The target was a TfoX N-terminal domain-containing protein from Acidobacteriota.

Target sequence: MLELTPQQVRVVEKLVEHGFQVVAFPLYASRVGVCKGECAALLEPVPGGGMRVLGEAFFLVAGNPSVRVKRGGRQVFVWKKEEVPVTPERERALAEFALELSAHLLAHA

Starting nanobody, numbered sequentially along the chain: DVQLVESGGGLVQAGGSLRVSCAASGRISSILVIGWFRQAPGKEREFVAAIFWNVDVTYYADSVKGRFTISRDSAKNTVYLQMNSLKPEDTAVYYCAAIVSSRPLSLRRPRSYAYWGQGTQVTVSS

The two are predicted to dock like this:
């Protein structure tokens, strides 16, 4: 059970206000997950501060966290037996998600 | 289309403990947050505690930190508020409420909550 400070709650509130959804991922039940479209990230509290991204943002495959895998001369996002190609459009979506998320986390730190 | 029913209120002596429950039914998949509020006679409704429906994340008002614990039993679609070290100033009607949208969100503001229970009376005698 993760108890948030007022500062940390305000970060989560602002994210939701700007269209992010709060989600739980099964393997990370004690982490605040946030998603928008097909992109997501895990957040963790900063002691004495707001929230930060744990690791990197990731693409959702069938609603689940995925990893990048190289298949010959191309890459895919994979979750179990499900995969989708890494495309310029998906790369841009992931980069924009990460940038927007980082901006909110810094502004409300 | 979310229904919330509180239970577990009653009379308890100062220093005692009480657990209130909030059972949710209906379109519970739309719930983002369950919050507890309280309203004493002649006072405005005030925020007590909140828990996210799908992730084990909680937030408390300063006046109850360390004394109250909010928790969830997902199998029963029920949220609990365990109230320990009760004081006469905790006397109030306790309401549970649900946030179901991504409108401007404030966990502490009653206006963020779309659905409300009918309340359960908690009375703490000195």
């Amino acid at each position: 059970m993760l108890e948030l400070t007022p500062q940390q709650v305000r970060v989560v509130e602002k994210l939701v206000e700007h269209g992010f959804q709060v989600v739980a991922f099964p393997l990370y039940a004690s982490r605040v997950g946030v998603c928008k479209g097909e992109c997501a990230a895990l957040l963790e509290p900063v002691p004495g501060g707001g929230m930060r991204v744990l690791g990197e943002a990731f693409f959702l495959v069938a609603g689940n966290p995925s990893v990048r895998v190289k298949r010959g001369g191309r890459q895919v996002f994979v979750w179990k037996k499900e995969e989708v190609p890494v495309t310029p459009e998906r790369e841009r979506a992931l980069a924009e998600f990460a940038l927007e998320l980082s901006a909110h986390l810094l502004a409300h730190a | 289309d979310v229904q919330l029913v509180e239970s577990g209120g009653g009379l308890v002596q100062a220093g005692g403990s009480l657990r209130v429950s909030c059972a949710a039914s209906g379109r519970i998949s739309s719930i983002l947050v369950i919050g507890w509020f309280r309203q004493a006679p002649g006072k405005e409704r005030e925020f007590v505690a909140a828990i996210f429906w799908n992730v084990d994340v909680t937030y408390y008002a300063d006046s109850v930190k360390g004394r109250f614990t909010i928790s969830r039993d997902s199998a029963k679609n029920t949220v609990y508020l365990q109230m320990n070290s009760l004081k006469p100033e905790d006397t109030a009607v306790y309401y549970c409420a649900a946030i179901v949208s991504s409108r401007p969100l404030s966990l502490r503001r009653p206006r963020s909550y779309a659905y409300w229970g009918q309340g359960t009376q908690v009375t703490v005698s000195s």

Nothing here was measured in an experiment: all structures and binding effects were predicted by computation.

## Mutant 1: position 108

The first mutant had leucine in place of Arg108, a CDR3 residue of the binder that only grazed the target's Glu13. It was expected to be a much weaker binder than the starting design, which remained the reference. No reliable binding pose emerged. The arginine may have offered a useful positive charge near the glutamate, or supported its own loop.

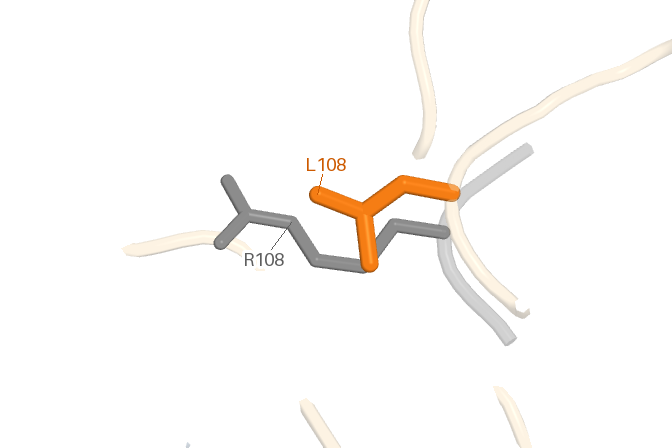
Leucine (orange) in place of Arg108 (gray), with no target residue (blue in these close-ups) near enough to draw. Dashes in these pictures mark polar contacts in a single prediction; the description keeps to bonds found in a majority of the models.

## Mutant 2: position 104

Aspartate went in place of Pro104, which lay in CDR3 and brushed the target's Glu17. This mutant was superior by the score and became the reference. The aspartate touched Glu17 just as lightly, while the binder's Val57 lost contact with target Leu2 and Val32. These contacts did not explain the gain, especially with two acids now neighbors.

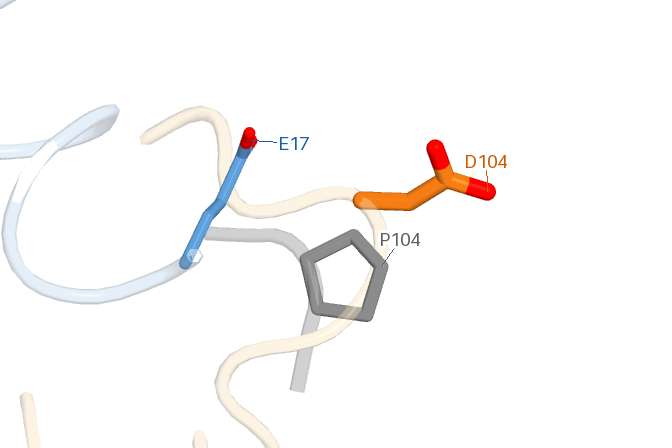
Aspartate in place of Pro104, beside the target's Glu17.

## Mutant 3: positions 59 and 106

Two mutations came together: tryptophan in place of Tyr59 and arginine in place of Ser106. The CDR2 tyrosine had rested against target Thr5, Pro6 and Val9, while the CDR3 serine had skimmed Glu13. Predicted binding was far weaker, and the pair was dropped. The model could not place the nanobody with confidence. Either larger side chain might have crowded the target's helix.

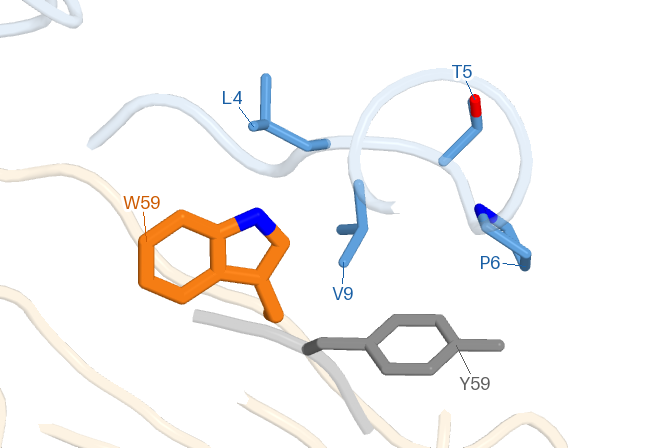
Tryptophan in place of Tyr59, with target Leu4, Thr5, Pro6 and Val9.

## Mutant 4: position 56

Isoleucine was tried in place of Asp56, a CDR2 residue that lay against the target's Met1 and shared a backbone hydrogen bond with its Leu2. The mutant was far inferior by the score and was set aside. Both interactions survived, so the contacts left the loss unexplained. Aspartate often stabilizes turns, and a branched, nonpolar residue may have suited this loop poorly.

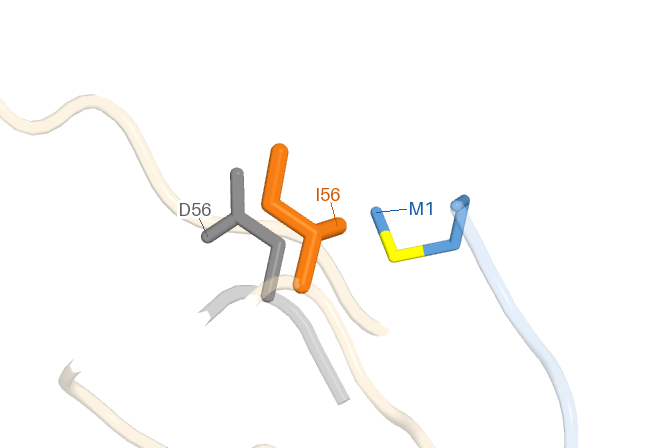
Isoleucine in place of Asp56, next to target Met1.

## Mutant 5: positions 58 and 102

This mutant carried valine in place of Thr58 and proline in place of Ser102. In CDR2, the threonine had touched target Met1 and hydrogen-bonded, backbone to backbone, with Leu2 and Leu4. In CDR3, the serine had contacted target Val16.

The result was expected to be a stronger binder, and it took over as the reference. Val58 kept the threonine's interactions and added packing against target Glu3, while Pro102 stayed on Val16. Valine suits strand pairing and proline can stiffen a loop, so either could have helped.

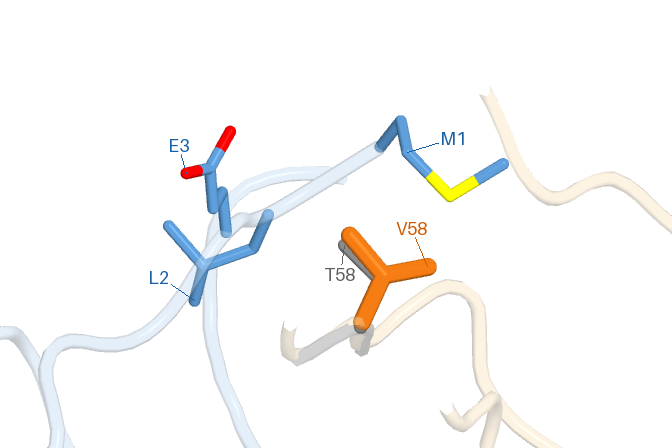
Valine in place of Thr58, along target Met1, Leu2 and Glu3.

## Mutant 6: positions 59 and 107

Arginine went in place of both Tyr59 and Leu107. The tyrosine had covered target Thr5, Pro6 and Val9, and the CDR3 leucine had leaned on Glu13, hydrogen-bonding to it through the backbone. By the score, this mutant was greatly inferior to the reference. Its pose was uncertain. Two new positive charges near a partly nonpolar surface and the target's Arg10 were plausibly a poor match, though their effects could not be separated.

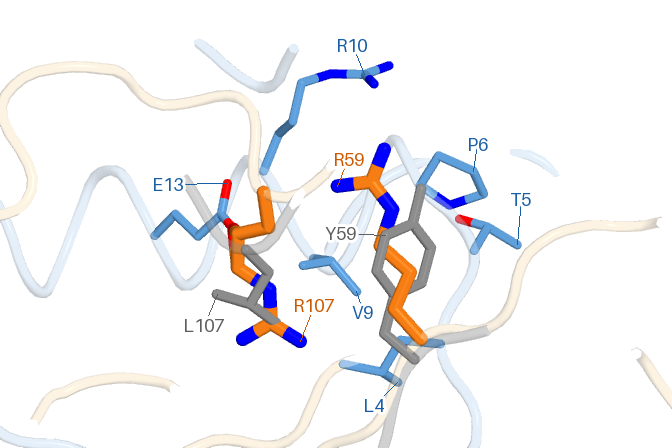
Arginines in place of Tyr59 and Leu107, with target residues including Pro6, Val9, Arg10 and Glu13.

## Mutant 7: positions 106 and 108

Aspartate in place of Ser106 was combined with leucine in place of Arg108. The serine had lightly touched target Glu13, and in this reference the arginine sat near the like-charged target Arg10. A much weaker binder was predicted, and neither mutation was kept. There was no dependable pose. Leu108 had already been costly alone, so little could be learned about Asp106.

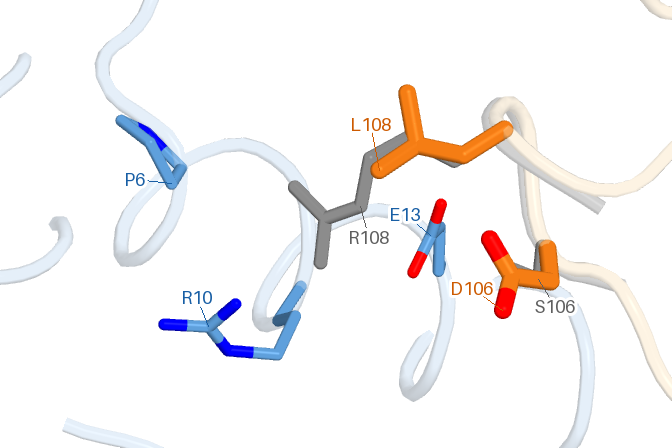
Aspartate in place of Ser106 and leucine in place of Arg108, with target Pro6, Arg10 and Glu13.

## Mutant 8: position 107

The sole mutation was phenylalanine in place of Leu107, the residue that packed against and hydrogen-bonded to target Glu13. Expected binding fell sharply, leaving the reference unchanged. No convincing complex was modelled. Since both side chains are hydrophobic, shape was the likely problem: a rigid ring may not have fitted against the helix.

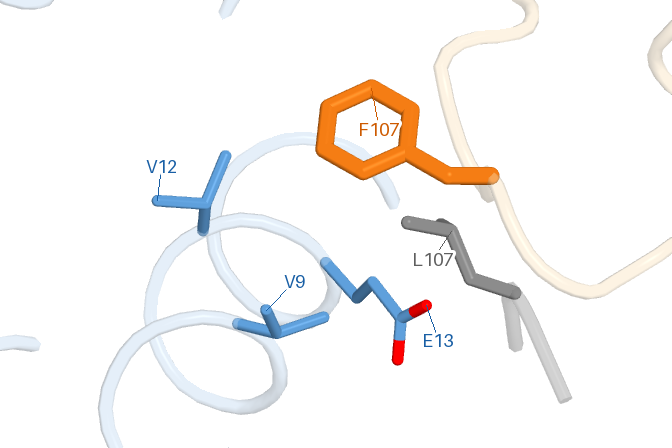
Phenylalanine in place of Leu107, near target Val9, Val12 and Glu13.

## Mutant 9: position 107

Next came tyrosine in place of Leu107, at the same contact with target Glu13. It proved far inferior by the score and was discarded. Again the pose was unreliable. Adding a hydroxyl did not rescue the ring, which suggested limited room here.

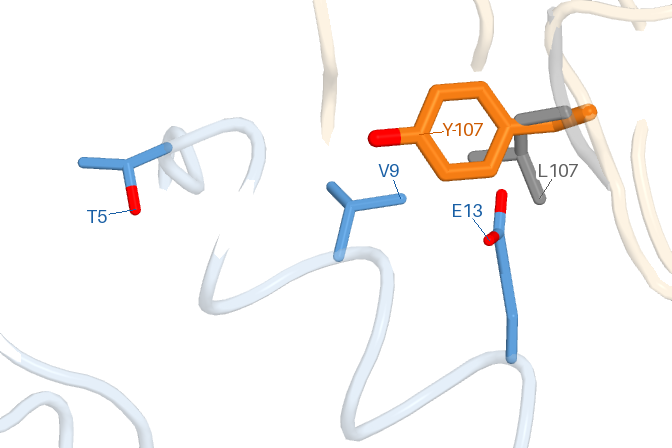
Tyrosine in place of Leu107, laid onto the earlier design's pose, with target Thr5, Val9 and Glu13.

## Mutant 10: positions 52 and 59

Both mutations fell in CDR2: tyrosine in place of Phe52, which had sat on target Val12 and Val22, and methionine in place of Tyr59, which had covered Thr5, Pro6 and Val9. The mutant was expected to bind far more weakly, so the reference stood. Its placement on the target was uncertain. Burying a hydroxyl between valines or losing the flat ring at 59 could each have been responsible.

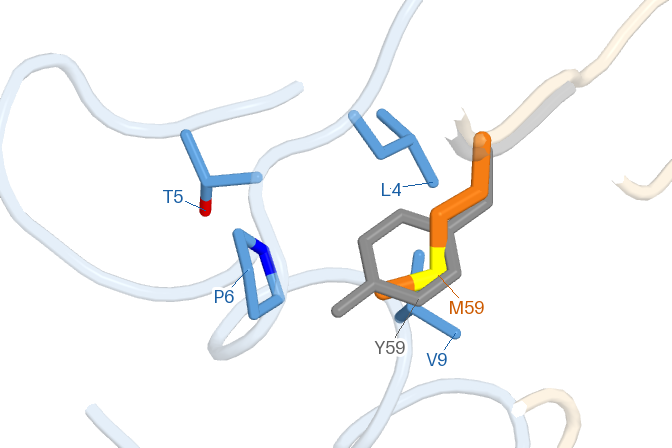
Methionine in place of Tyr59, with target Leu4, Thr5, Pro6 and Val9.

## Mutant 11: positions 32 and 55

Isoleucine in place of Leu32 came with alanine in place of Val55. The CDR1 leucine had made no steady target contact, whereas the CDR2 valine had lain across target Val22, Val23 and Ala24. Superior by the score, this mutant became the new reference.

Ile32 just reached target Val16, and Ala55 retained Val23 and Ala24. Elsewhere on the binder, Asn54 gained a backbone hydrogen bond with target Ala24, Val57 regained target Val32, and Tyr59 lost Thr5. The smaller alanine may have let CDR2 settle closer, but neither mutation was tested alone.

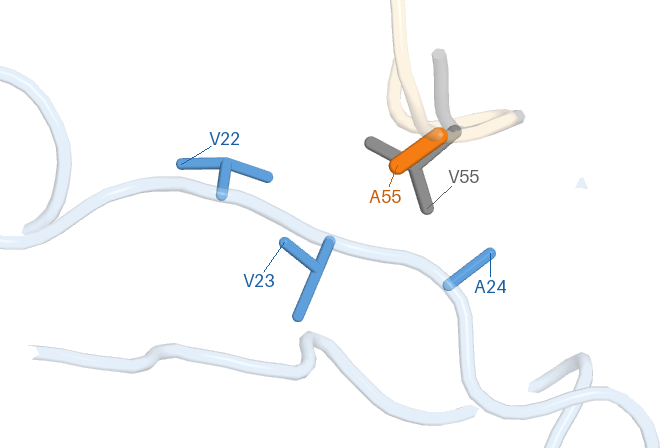
Alanine in place of Val55, against target Val22, Val23 and Ala24.

## Mutant 12: position 105

Phenylalanine was put in place of Leu105, a CDR3 residue that contacted target Glu13 and Val16 and made a backbone hydrogen bond to Glu17. Predicted binding was about the same, and the reference was retained.

The ring kept those interactions and also packed against Glu17. The binder's Tyr59 picked up target Leu4, and Leu107 shifted its packing from Glu13 to Val9, but Asn54 lost its bond to Ala24. Gains and losses apparently cancelled.

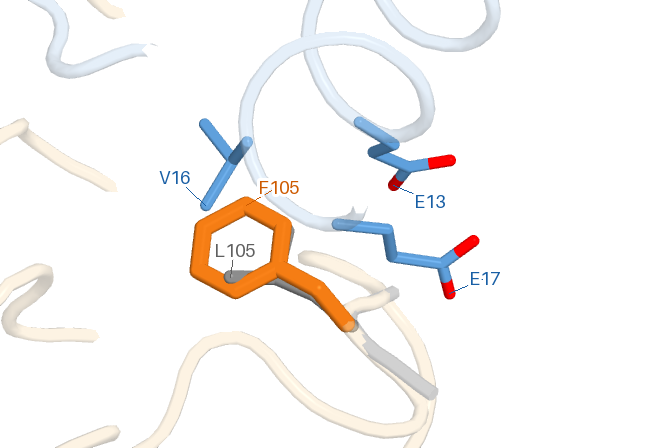
Phenylalanine in place of Leu105, with target Glu13, Val16 and Glu17.

## Mutant 13: positions 100 and 101

This one had threonine in place of Val100 and asparagine in place of Ser101, two CDR3 residues without steady target contacts. It was level with the reference by the score and was not adopted. Neither new residue engaged the target, which probably explained the tolerance, although the binder's Ile32 sat more firmly on target Val16.

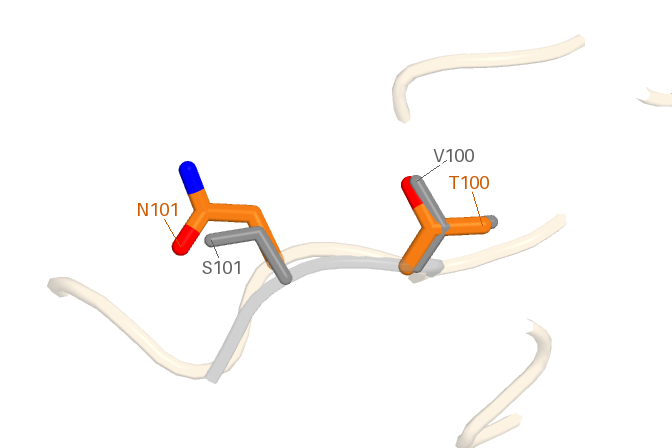
Threonine in place of Val100 and asparagine in place of Ser101, with no target residue close enough to draw.

## Mutant 14: positions 32 and 108

Leucine returned in place of Ile32, alongside tryptophan in place of Arg108. The old residues had only grazed target Val16 and Glu13, respectively. The mutant was expected to be a far weaker binder and went no further. It gave no trustworthy pose. Earlier references had accommodated Leu32, so suspicion fell mainly on the loss of the arginine.

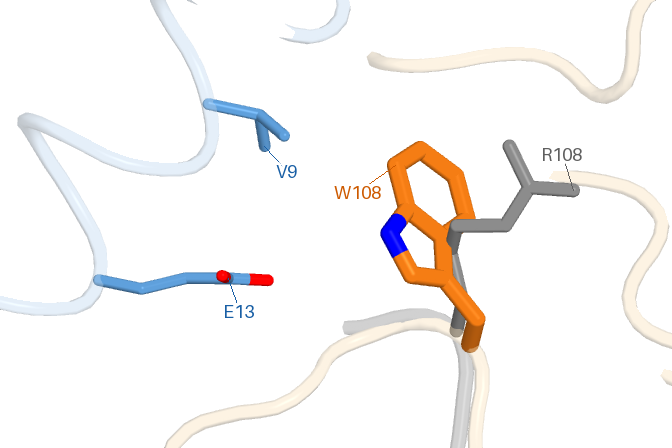
Tryptophan in place of Arg108, laid onto the earlier design's pose, with target Val9 and Glu13.

## Mutant 15: positions 100 and 105

Threonine in place of Val100, which had no steady contact, was paired with phenylalanine in place of Leu105, which met target Glu13, Val16 and Glu17. The score showed no real change, so the reference stayed. Thr100 remained out of contact, Phe105 again added packing on Glu17, and the binder's Tyr59 and Leu107 shifted as in mutant 12. Extra contact evidently did not guarantee a gain.

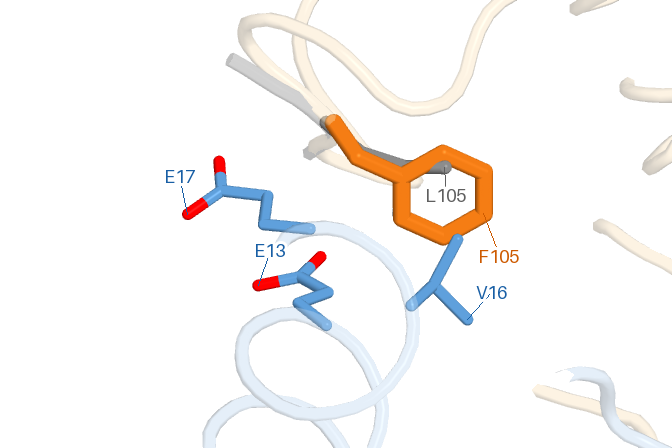
Phenylalanine in place of Leu105, beside target Glu13, Val16 and Glu17.

## Mutant 16: positions 58 and 102

Tryptophan went in place of Val58, and tyrosine in place of Pro102. The valine had touched target Met1 and Glu3 while pairing with the backbone of Leu2 and Leu4, and the proline had rested on Val16. This combination was markedly inferior by the score and was rejected. No confident pose was found. Either bulky ring might have disrupted a close fit.

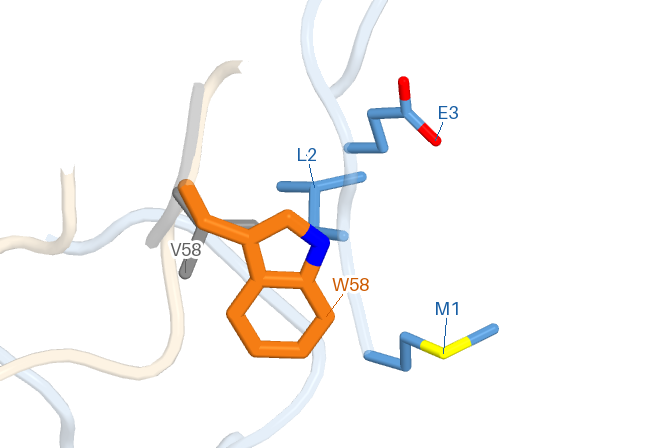
Tryptophan in place of Val58, with target Met1, Leu2 and Glu3.

## Mutant 17: position 58

Asparagine was tried in place of Val58, on that same target strand from Met1 to Leu4. It was expected to be a weaker binder, and the reference held. Asn58 kept Met1 and the backbone bonds but lost the packing on Glu3, while the binder's Tyr59 regained target Thr5. Asparagine is more polar than valine and less inclined to form a strand, which probably counted against it.

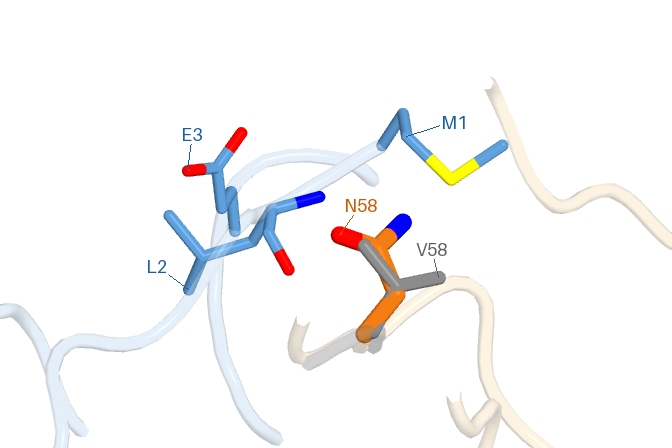
Asparagine in place of Val58, along target Met1, Leu2 and Glu3.

## The best design and its lessons

Mutant 11 was the best overall, carrying Ile32, Ala55, Val58, Pro102 and Asp104. It had a confidently modelled interface and was expected to be a much stronger binder than the starting design.

Final sequence: DVQLVESGGGLVQAGGSLRVSCAASGRISSIIVIGWFRQAPGKEREFVAAIFWNADVVYYADSVKGRFTISRDSAKNTVYLQMNSLKPEDTAVYYCAAIVSPRDLSLRRPRSYAYWGQGTQVTVSS

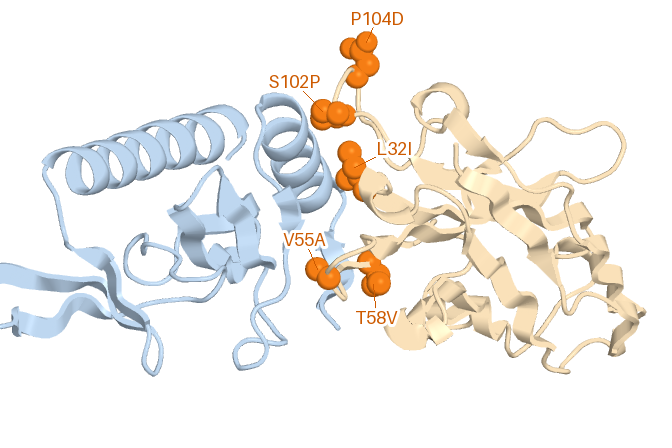
The final complex, with the target pale blue, the binder pale orange and the side chains that differ from the start as orange spheres.

The predictions favored a CDR2 that paired with the target's N-terminal strand through the backbones of Asp56 and Val58, with aspartate preferred to isoleucine at 56 and a compact, branched residue at 58. Small Ala55, introduced with Ile32, suited the surface at target Val23 and Ala24. Phe52 and Val57 supplied hydrophobic packing, and the ring of Tyr59 covered target Pro6 and Val9. From the framework, Tyr60 packed against target Glu3 and Lys65 formed a salt bridge with it.

Along the target's helix from Glu13 to Glu17, the predictions favored Pro102 (introduced with Val58), Asp104 despite its acidic neighbor, leucine or phenylalanine at 105, and leucine at 107. Binder positions 100 and 101 tolerated modest polar changes.

The clearest things to avoid were aromatic rings at 107, isoleucine at 56, asparagine at 58 and hydrophobic replacements for Arg108, however slight its contacts looked. Every mutant that replaced Tyr59 was also predicted to bind far more weakly, though each carried a second mutation.